# A nanobody against a Bacteroidota endonuclease

The binder covers a largely hydrophobic patch on an endonuclease from Bacteroidota, spanning one face of a helix and the neighbouring strands and loops. All structures and binding outcomes here come from computer prediction, not experiment.

Target sequence: MDIFVYILFSIKDDDRFEFGFASDLETRIKAHNQGLSPLTKNFRPWKLFATKKVETRSQAAIMVKDLRRMKSKDGMVIYMLQNDFVVSKE

Starting nanobody: EVQLVESGGGLVQPGGSLRLSCTASGMIKHKNFEGWYRQAPGNQRELAATINPNRTIWYADSVKGRFTISRDKNTVYLQMNSLKPEDTAVYYCHLLRINRRIGFEEYWGQGTQVTVSS

The predicted pose of the binder on its target:
């Protein structure tokens, strides 16, 4: 089963990003946009920015931790470019 | 419509220099990341350098101090000095546009070959 690290951005506030991983991206994004997470509900709607397919949950967790430690939007974008994230066309 | 055209690749001896150019036709906004990826035979593509105009410049550790990225209005440059055989790859120009209303747009050039060999 494929595991995806994802980056979401807030339509409400474009300096806000959410990072996570999931096997079912559509369901995860839908949950955020339905307000099912206290951390994300106030900045809805969320749109997919980029994804990276990884082999293990451990790899996914490391990448999410790295993303959350970025100090700037530019740093986050550079990290995703370095790690061959697939940029969403939506 | 944005089209990216690369030039400046070629064959060079170790220690030599090349300057790559990438011209974007129709590009109007440049608050985005422009850069260069490279891919050696049998390897995954890697980001070599990228620039967000007037904000951030980034280099891979493998090229830092030898490569310089810069940009002019519609052209991004990669100056490659002290070239090594390990720099042999196809170099691809890359542009990422970030627009809240229409989303994210990614553009790639067709690639230019750089060969560093005796």
């Amino acid at each position: 089963m494929d595991i995806f690290v994802y980056i979401l951005f807030s339509i409400k506030d474009d300096d806000r990003f959410e990072f996570g991983f999931a096997s079912d991206l559509e369901t995860r994004i839908k949950a955020h946009n339905q307000g099912l997470s206290p951390l994300t509900k106030n900045f809805r709607p969320w749109k997919l920015f980029a994804t990276k397919k990884v082999e293990t949950r451990s790899q996914a967790a490391i990448m999410v931790k790295d993303l959350r430690r970025m100090k700037s939007k530019d740093g986050m974008v550079i990290y995703m470019l370095q790690n061959d994230f697939v940029v969403s066309k939506e | 419509e944005v089209q990216l055209v690369e030039s400046g690749g070629g064959l060079v001896q170790p220690g030599g220099s090349l300057r790559l150019s990438c011209t974007a036709s129709g590009m109007i906004k440049h608050k985005n990341f422009e850069g260069w990826y490279r891919q050696a035979p049998g390897n995954q593509r890697e980001l070599a350098a990228t620039i967000n105009p007037n904000r951030t410049i980034w280099y891979a550790d493998s090229v830092k101090g030898r490569f310089t990225i810069s940009r002019d209005k519609n052209t991004v440059y990669l100056q490659m000095n002290s070239l090594k055989p390990e720099d042999t790859a196809v170099y691809y120009c890359h542009l990422l546009r970030i627009n809240r209303r229409i989303g994210f747009e990614e553009y790639w050039g067709q690639g230019t070959q750089v060969t560093v060999s005796s």

Numbering is sequential along each chain, not by an antibody scheme. Every substitution is in the binder, and each mutant is built on and compared with the best design so far.

## 1. p.Thr56Glu

Thr56 in CDR2 rests against the target's Asp74 and hydrogen-bonds to it. After p.Thr56Glu, the binder is predicted to hold the target more loosely. No reliable pose emerges. In this setting, glutamate may sacrifice the hydrogen bond while bringing two negative charges together.

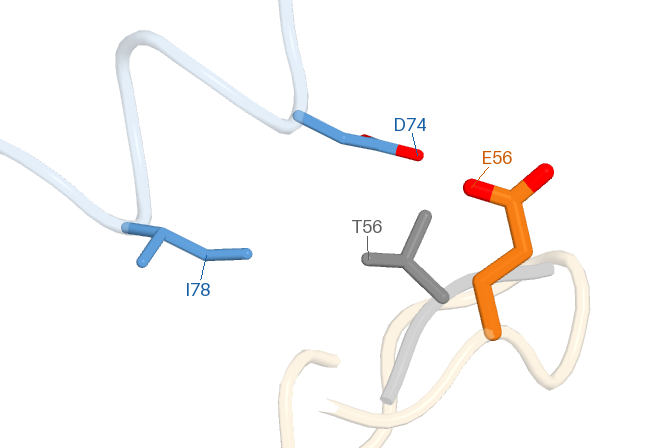
p.Thr56Glu near target Asp74 and Ile78, with the old side chain gray, the new one orange and target residues blue. These views use one predicted model apiece and draw its polar contacts as dashes; the discussion ignores those that don't recur across predictions.

## 2. p.Thr50Asn + p.Ile98Leu + p.Gly103Ser

Ile98 in CDR3 contacts target Phe49, while Thr50 grazes target Ile78 and Leu81, and Gly103 grazes target Lys47 and Glu90. Under these substitutions, predicted binding is essentially unaffected. Leu98 keeps the Phe49 contact, Asn50 meets Ile78, and Ser103 hydrogen-bonds to Glu90. Small gains may be offset by binder Arg100 losing its packing against target Asp14.

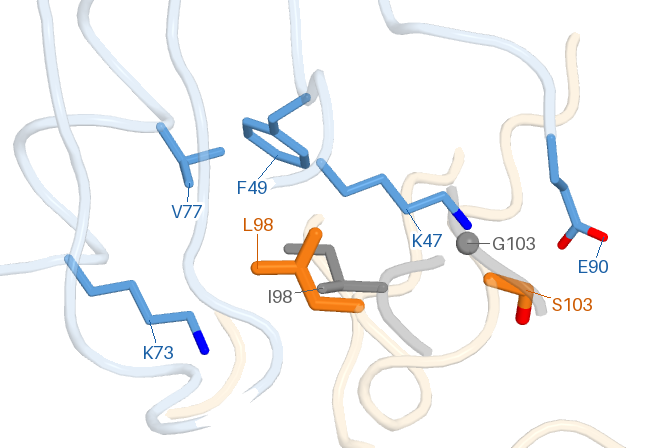
p.Ile98Leu and p.Gly103Ser with target Lys47, Phe49 and Glu90.

## 3. p.Leu96Ile + p.Phe104Tyr + p.Glu106Lys

In CDR3, Leu96 leans on target Val87, Phe104 sits against target Phe9, Phe49 and Val87, and Glu106 only brushes Val87. The combination makes predicted binding much weaker. The pose becomes uncertain, so any disruption of hydrophobic packing cannot be traced to one substitution.

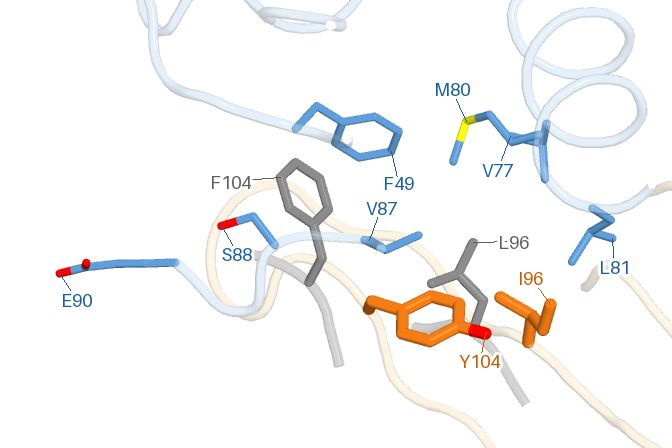
p.Phe104Tyr and p.Leu96Ile with target Phe49, Leu81 and Val87.

## 4. p.Phe33Leu + p.Arg100Lys + p.Gly103Asp

Phe33 in CDR1 lies across Asp74, Val77 and Ile78 of the target helix. Arg100 forms a salt bridge with target Asp14, and Gly103 is near target Lys47 and Glu90. With these substitutions, the modelled complex seems far more loosely bound. There is no dependable pose. Losing the aromatic ring and placing an acid near Glu90 are both plausible costs.

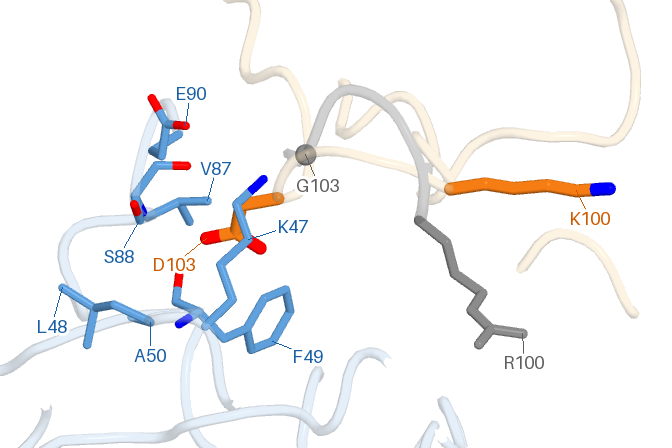
p.Gly103Asp and p.Arg100Lys laid onto the earlier pose, with target Lys47, Phe49 and Glu90.

## 5. p.Ile98Gly

Ile98 presses against target Phe49. After p.Ile98Gly, the binder is expected to hold on far more loosely. Its placement is unresolved. Glycine removes a hydrophobic side chain and makes the backbone more flexible, and either effect could unsettle CDR3.

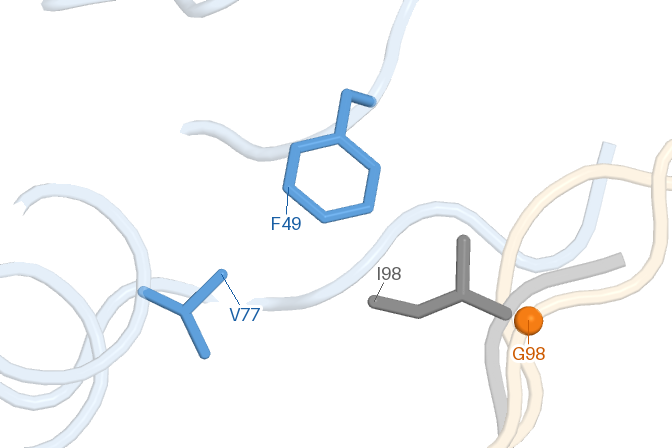
p.Ile98Gly with target Phe49 and Val77.

## 6. p.Thr56Glu + p.Leu96Tyr + p.Phe104Tyr

Thr56 hydrogen-bonds to target Asp74, Leu96 touches target Val87, and Phe104 touches target Phe9, Phe49 and Val87. Under this set, computed binding is much worse. No convincing pose remains. Glu56 is already unfavourable alone in this background, and the tyrosines may add poorly satisfied hydroxyls to a nonpolar patch.

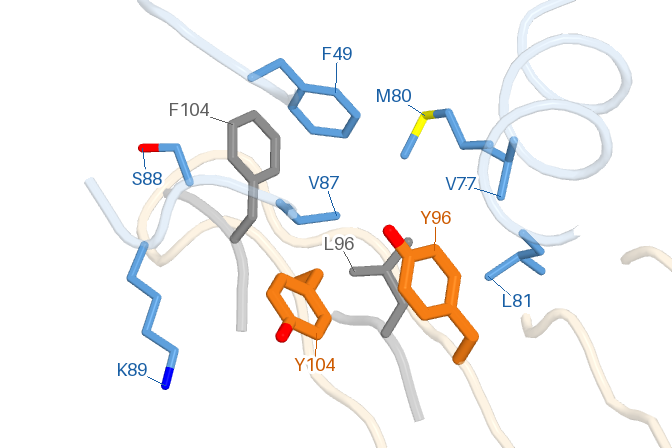
p.Phe104Tyr and p.Leu96Tyr with target Phe49, Met80 and Val87.

## 7. p.Asn52Arg

Asn52 in CDR2 hydrogen-bonds to target Asp74. p.Asn52Arg makes predicted binding much weaker. The model settles on no clear pose. Although its charge complements aspartate, arginine is probably too long for a position so close to the helix.

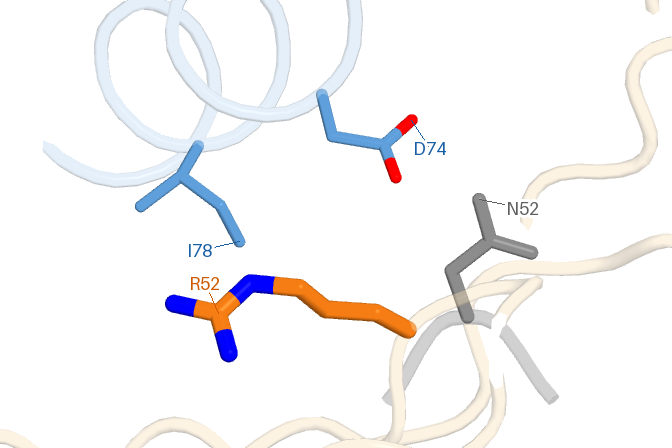
p.Asn52Arg with target Asp74 and Ile78.

## 8. p.Thr50Ser

Thr50 makes only glancing contact with target Ile78 and Leu81. With p.Thr50Ser, the predicted complex seems far more loosely bound. The pose is unreliable, and such light contacts do not explain why losing one methyl group costs so much.

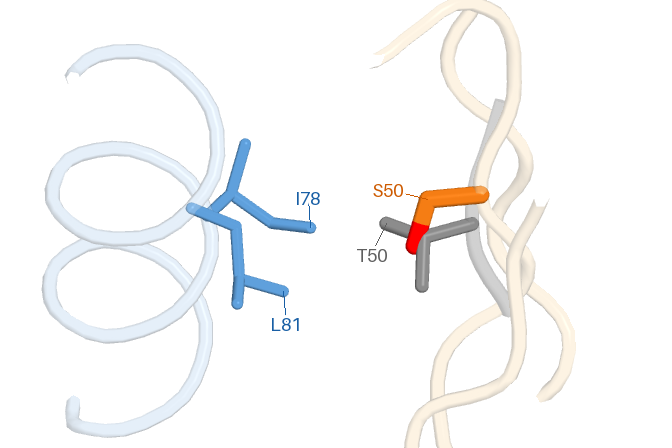
p.Thr50Ser with target Ile78 and Leu81.

## 9. p.Arg55Met

Arg55 in CDR2 has no consistent contact with the target. After p.Arg55Met, the binder is predicted to hold on about as tightly as the best design so far. Methionine finds no partner either, suggesting that this side chain lies outside the interface.

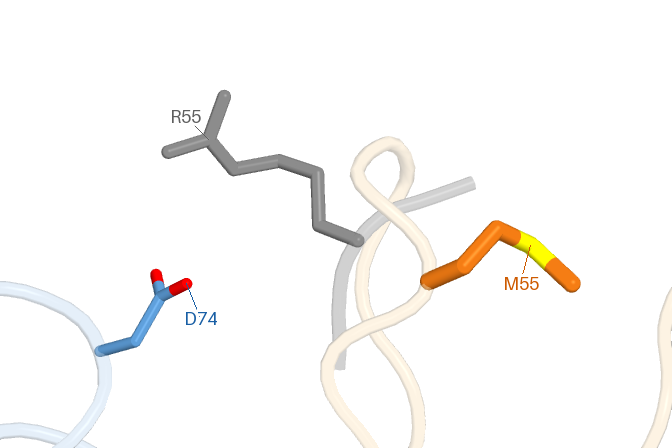
p.Arg55Met with target Asp74.

## 10. p.Phe104Tyr

Phe104 nestles against target Phe9, Phe49 and Val87. Under p.Phe104Tyr, modelled binding is worse. Tyrosine keeps Phe49 and Val87 but loses Phe9, perhaps because a polar tip on so long a side chain displaces the ring. This may also contribute to the results of mutants 3 and 6.

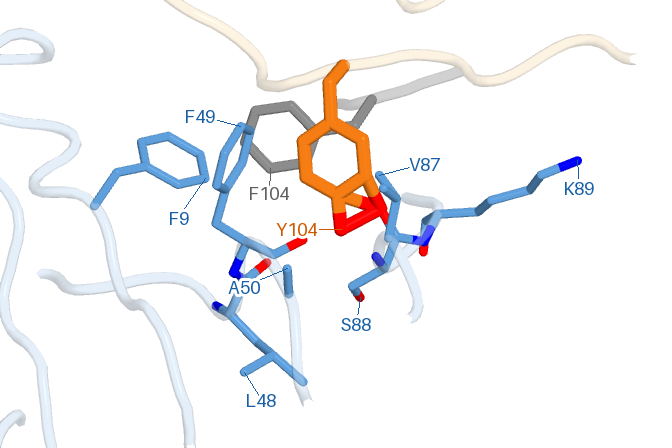
p.Phe104Tyr with target Phe9, Phe49 and Val87.

## 11. p.Asn52Asp + p.Arg55Leu + p.Phe104Tyr

Asn52 bonds to target Asp74, Arg55 has no regular partner, and Phe104 contacts target Phe9, Phe49 and Val87. Together the substitutions make predicted binding weaker. No trustworthy pose results. Asp52 may repel Asp74, but Tyr104 alone already carries a penalty.

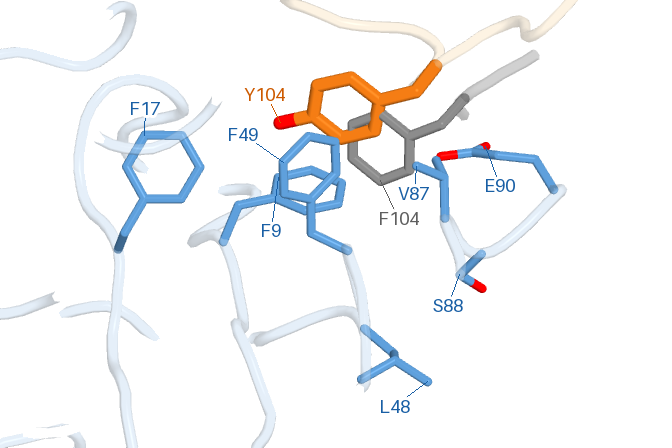
p.Phe104Tyr with target Phe9, Phe17, Phe49 and Val87.

## 12. p.Asn54Arg + p.Ile102Met + p.Gly103Arg

Asn54 has no stable target contact, while Ile102 and Gly103 skim target Lys47 and Glu90. With these substitutions, the modelled complex seems more tightly bound, and this becomes the best design so far.

The pose shifts. Arg54 forms a salt bridge with target Asp74, and Met102 reaches target Phe9, Phe17, Phe49 and Lys73, although Arg103 approaches the like-charged Lys47. Binder Leu96 moves from target Val87 to Leu81, Ile98 gains target Val77, Phe104 gains target Met80, and Arg100 lets go of target Asp14. The new charge pair and flexible methionine among aromatic rings plausibly help, but neither is tested alone.

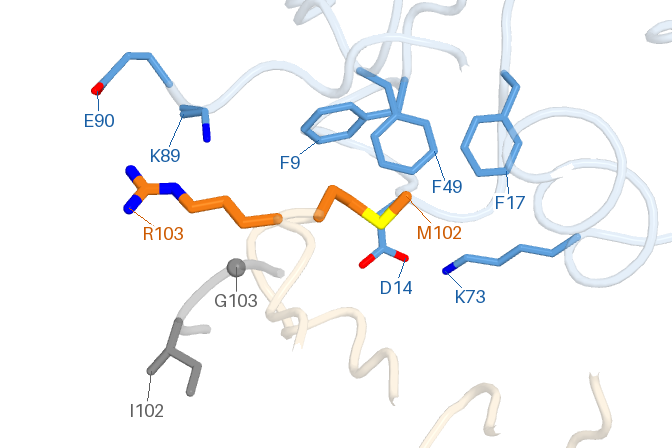
p.Ile102Met and p.Gly103Arg with target Phe9, Phe17, Phe49 and Glu90, the old binder laid onto the new pose.

## 13. p.Asn52Ser

Asn52 still hydrogen-bonds to target Asp74. After p.Asn52Ser, the binder is predicted to hold the target more tightly, and the substitution is carried forward. Serine keeps the bond and also packs against Asp74. Binder Arg54 adds a backbone hydrogen bond to Asp74, and Thr50 and Thr56 settle against target Ile78. The smaller side chain probably lets CDR2 sit closer to the helix.

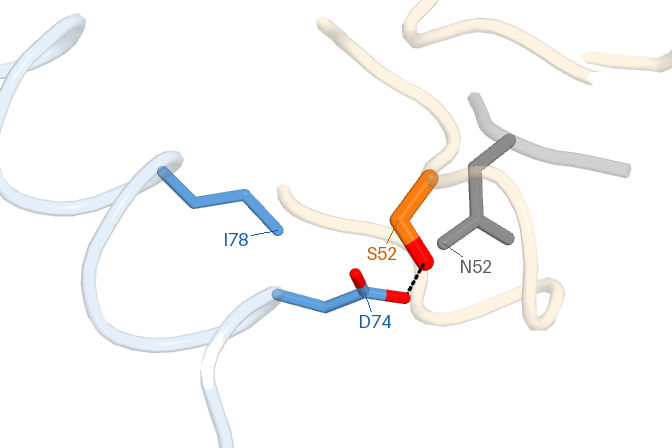
p.Asn52Ser with target Asp74 and Ile78.

## 14. p.Arg103Gly

Arg103 now lies along target Lys89 and Glu90, hydrogen-bonding to the Lys89 backbone. Under p.Arg103Gly, predicted binding is worse. Glycine scarcely reaches Glu90, and binder Phe104 loses target Met80. Arginine's reach seems to help steady CDR3 in this pose.

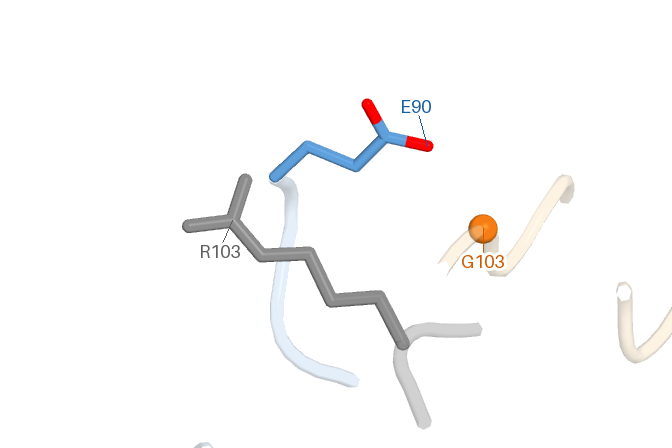
p.Arg103Gly with target Glu90, the old binder laid onto the new pose.

## 15. p.Phe33Val

Phe33 covers target Asp74, Val77 and Ile78. p.Phe33Val makes computed binding much weaker. Valine keeps Val77 and Ile78 and picks up target Leu81, but loses Asp74. A small branched side chain probably cannot replace the ring's broad surface.

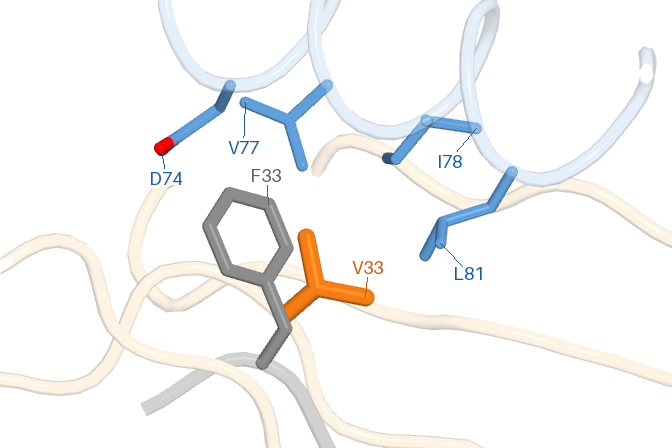
p.Phe33Val with target Asp74, Val77, Ile78 and Leu81.

## 16. p.Lys31Phe + p.Thr56Glu + p.Phe104Thr

Lys31 in CDR1 has no persistent target contact, Thr56 rests on target Ile78, and Phe104 touches target Phe49, Met80 and Val87. With these substitutions, the predicted complex seems more tightly bound, and all three are carried forward.

Phe31 also stays clear of the target. Glu56 hydrogen-bonds to target Ser72 despite lying against the like-charged Asp74. Thr104 retains Phe49 and Val87, and binder Arg101 gains a backbone hydrogen bond to target Asp14. Unlike in mutant 1, Arg54 is present and may offset the charge of Glu56, though no single substitution can be credited.

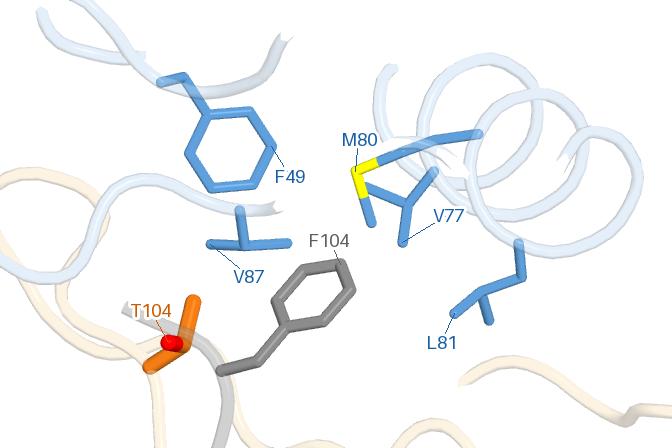
p.Phe104Thr with target Phe49, Met80 and Val87.

## 17. p.Phe33Ile + p.Ser52Asn + p.Arg103Asn

Phe33 spans target Asp74, Val77 and Ile78, Ser52 packs against and bonds to Asp74, and Arg103 here only brushes target Glu90. After these substitutions, the binder is expected to hold on far more loosely. Ile33 trades Asp74 for target Leu81, Asn52 keeps only its hydrogen bond, and Asn103 has no steady partner. Binder Thr50, Arg54 and Glu56 each lose a contact. The costs suggested by mutants 13 to 15 probably combine.

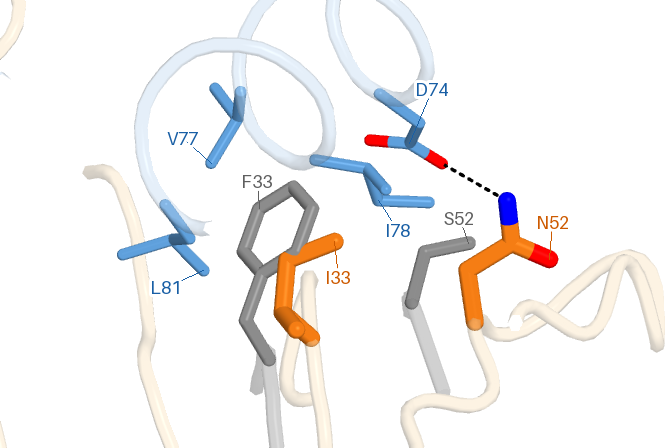
p.Phe33Ile and p.Ser52Asn with target Asp74, Val77, Ile78 and Leu81.

## 18. p.Trp58Gly + p.Leu96Phe + p.Arg101Leu

Trp58 lies on target Ile78 and Gln82 and hydrogen-bonds to the latter. Leu96 touches target Leu81, and Arg101 makes a backbone hydrogen bond with target Asp14. Under this combination, predicted binding is about the same, so it is not kept. Gly58 gives up most of the tryptophan's contact, while Phe96 spreads over target Val77, Met80, Leu81 and Val87. Leu101 keeps the backbone bond and adds target Phe9 and Ile11. Gains in CDR3 may balance the loss in CDR2.

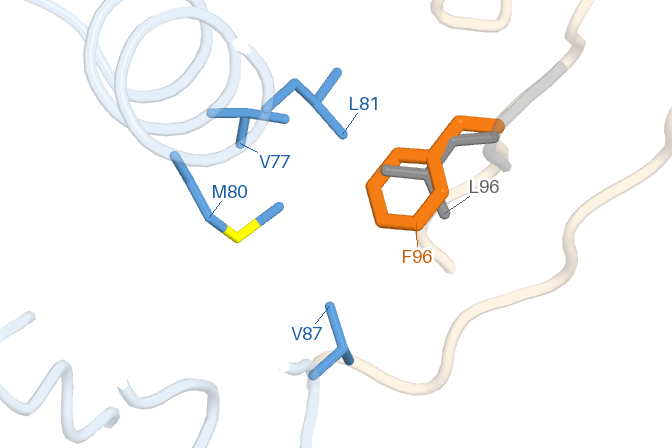
p.Leu96Phe with target Val77, Met80, Leu81 and Val87.

## What this target wants from a binder

The best design overall is mutant 16, which has a confidently modelled interface and is predicted to bind far better than the start. It carries p.Lys31Phe + p.Asn52Ser + p.Asn54Arg + p.Thr56Glu + p.Ile102Met + p.Gly103Arg + p.Phe104Thr.

Final nanobody: EVQLVESGGGLVQPGGSLRLSCTASGMIKHFNFEGWYRQAPGNQRELAATISPRREIWYADSVKGRFTISRDKNTVYLQMNSLKPEDTAVYYCHLLRINRRMRTEEYWGQGTQVTVSS

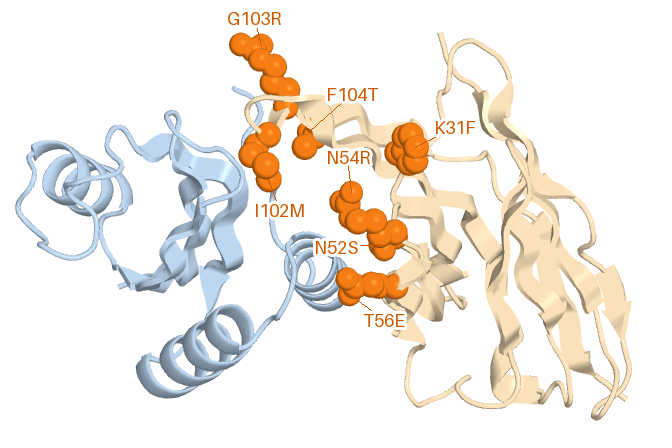
The final complex, with the target pale blue, the binder pale orange and side chains that differ from the start as orange spheres.

Along the target helix, the predictions favor aromatic Phe33 supported by hydrophobic Leu47, Trp58, Leu96 and Ile98 on the binder. Around target Asp74, they favor a small hydrogen-bond donor at binder position 52, with positively charged Arg54 nearby. Over the target's Phe9, Phe17 and Phe49, the favored design places flexible Met102, with long Arg103 beside it and compact Thr104 against target Phe49 and Val87.

The predictions argue against smaller aliphatic residues at binder position 33, serine at 50, arginine at 52, glycine at 98 and tyrosine at 104. Glu56 calls for caution, since it is disfavored alone in the starting design and appears in the best one only alongside other substitutions.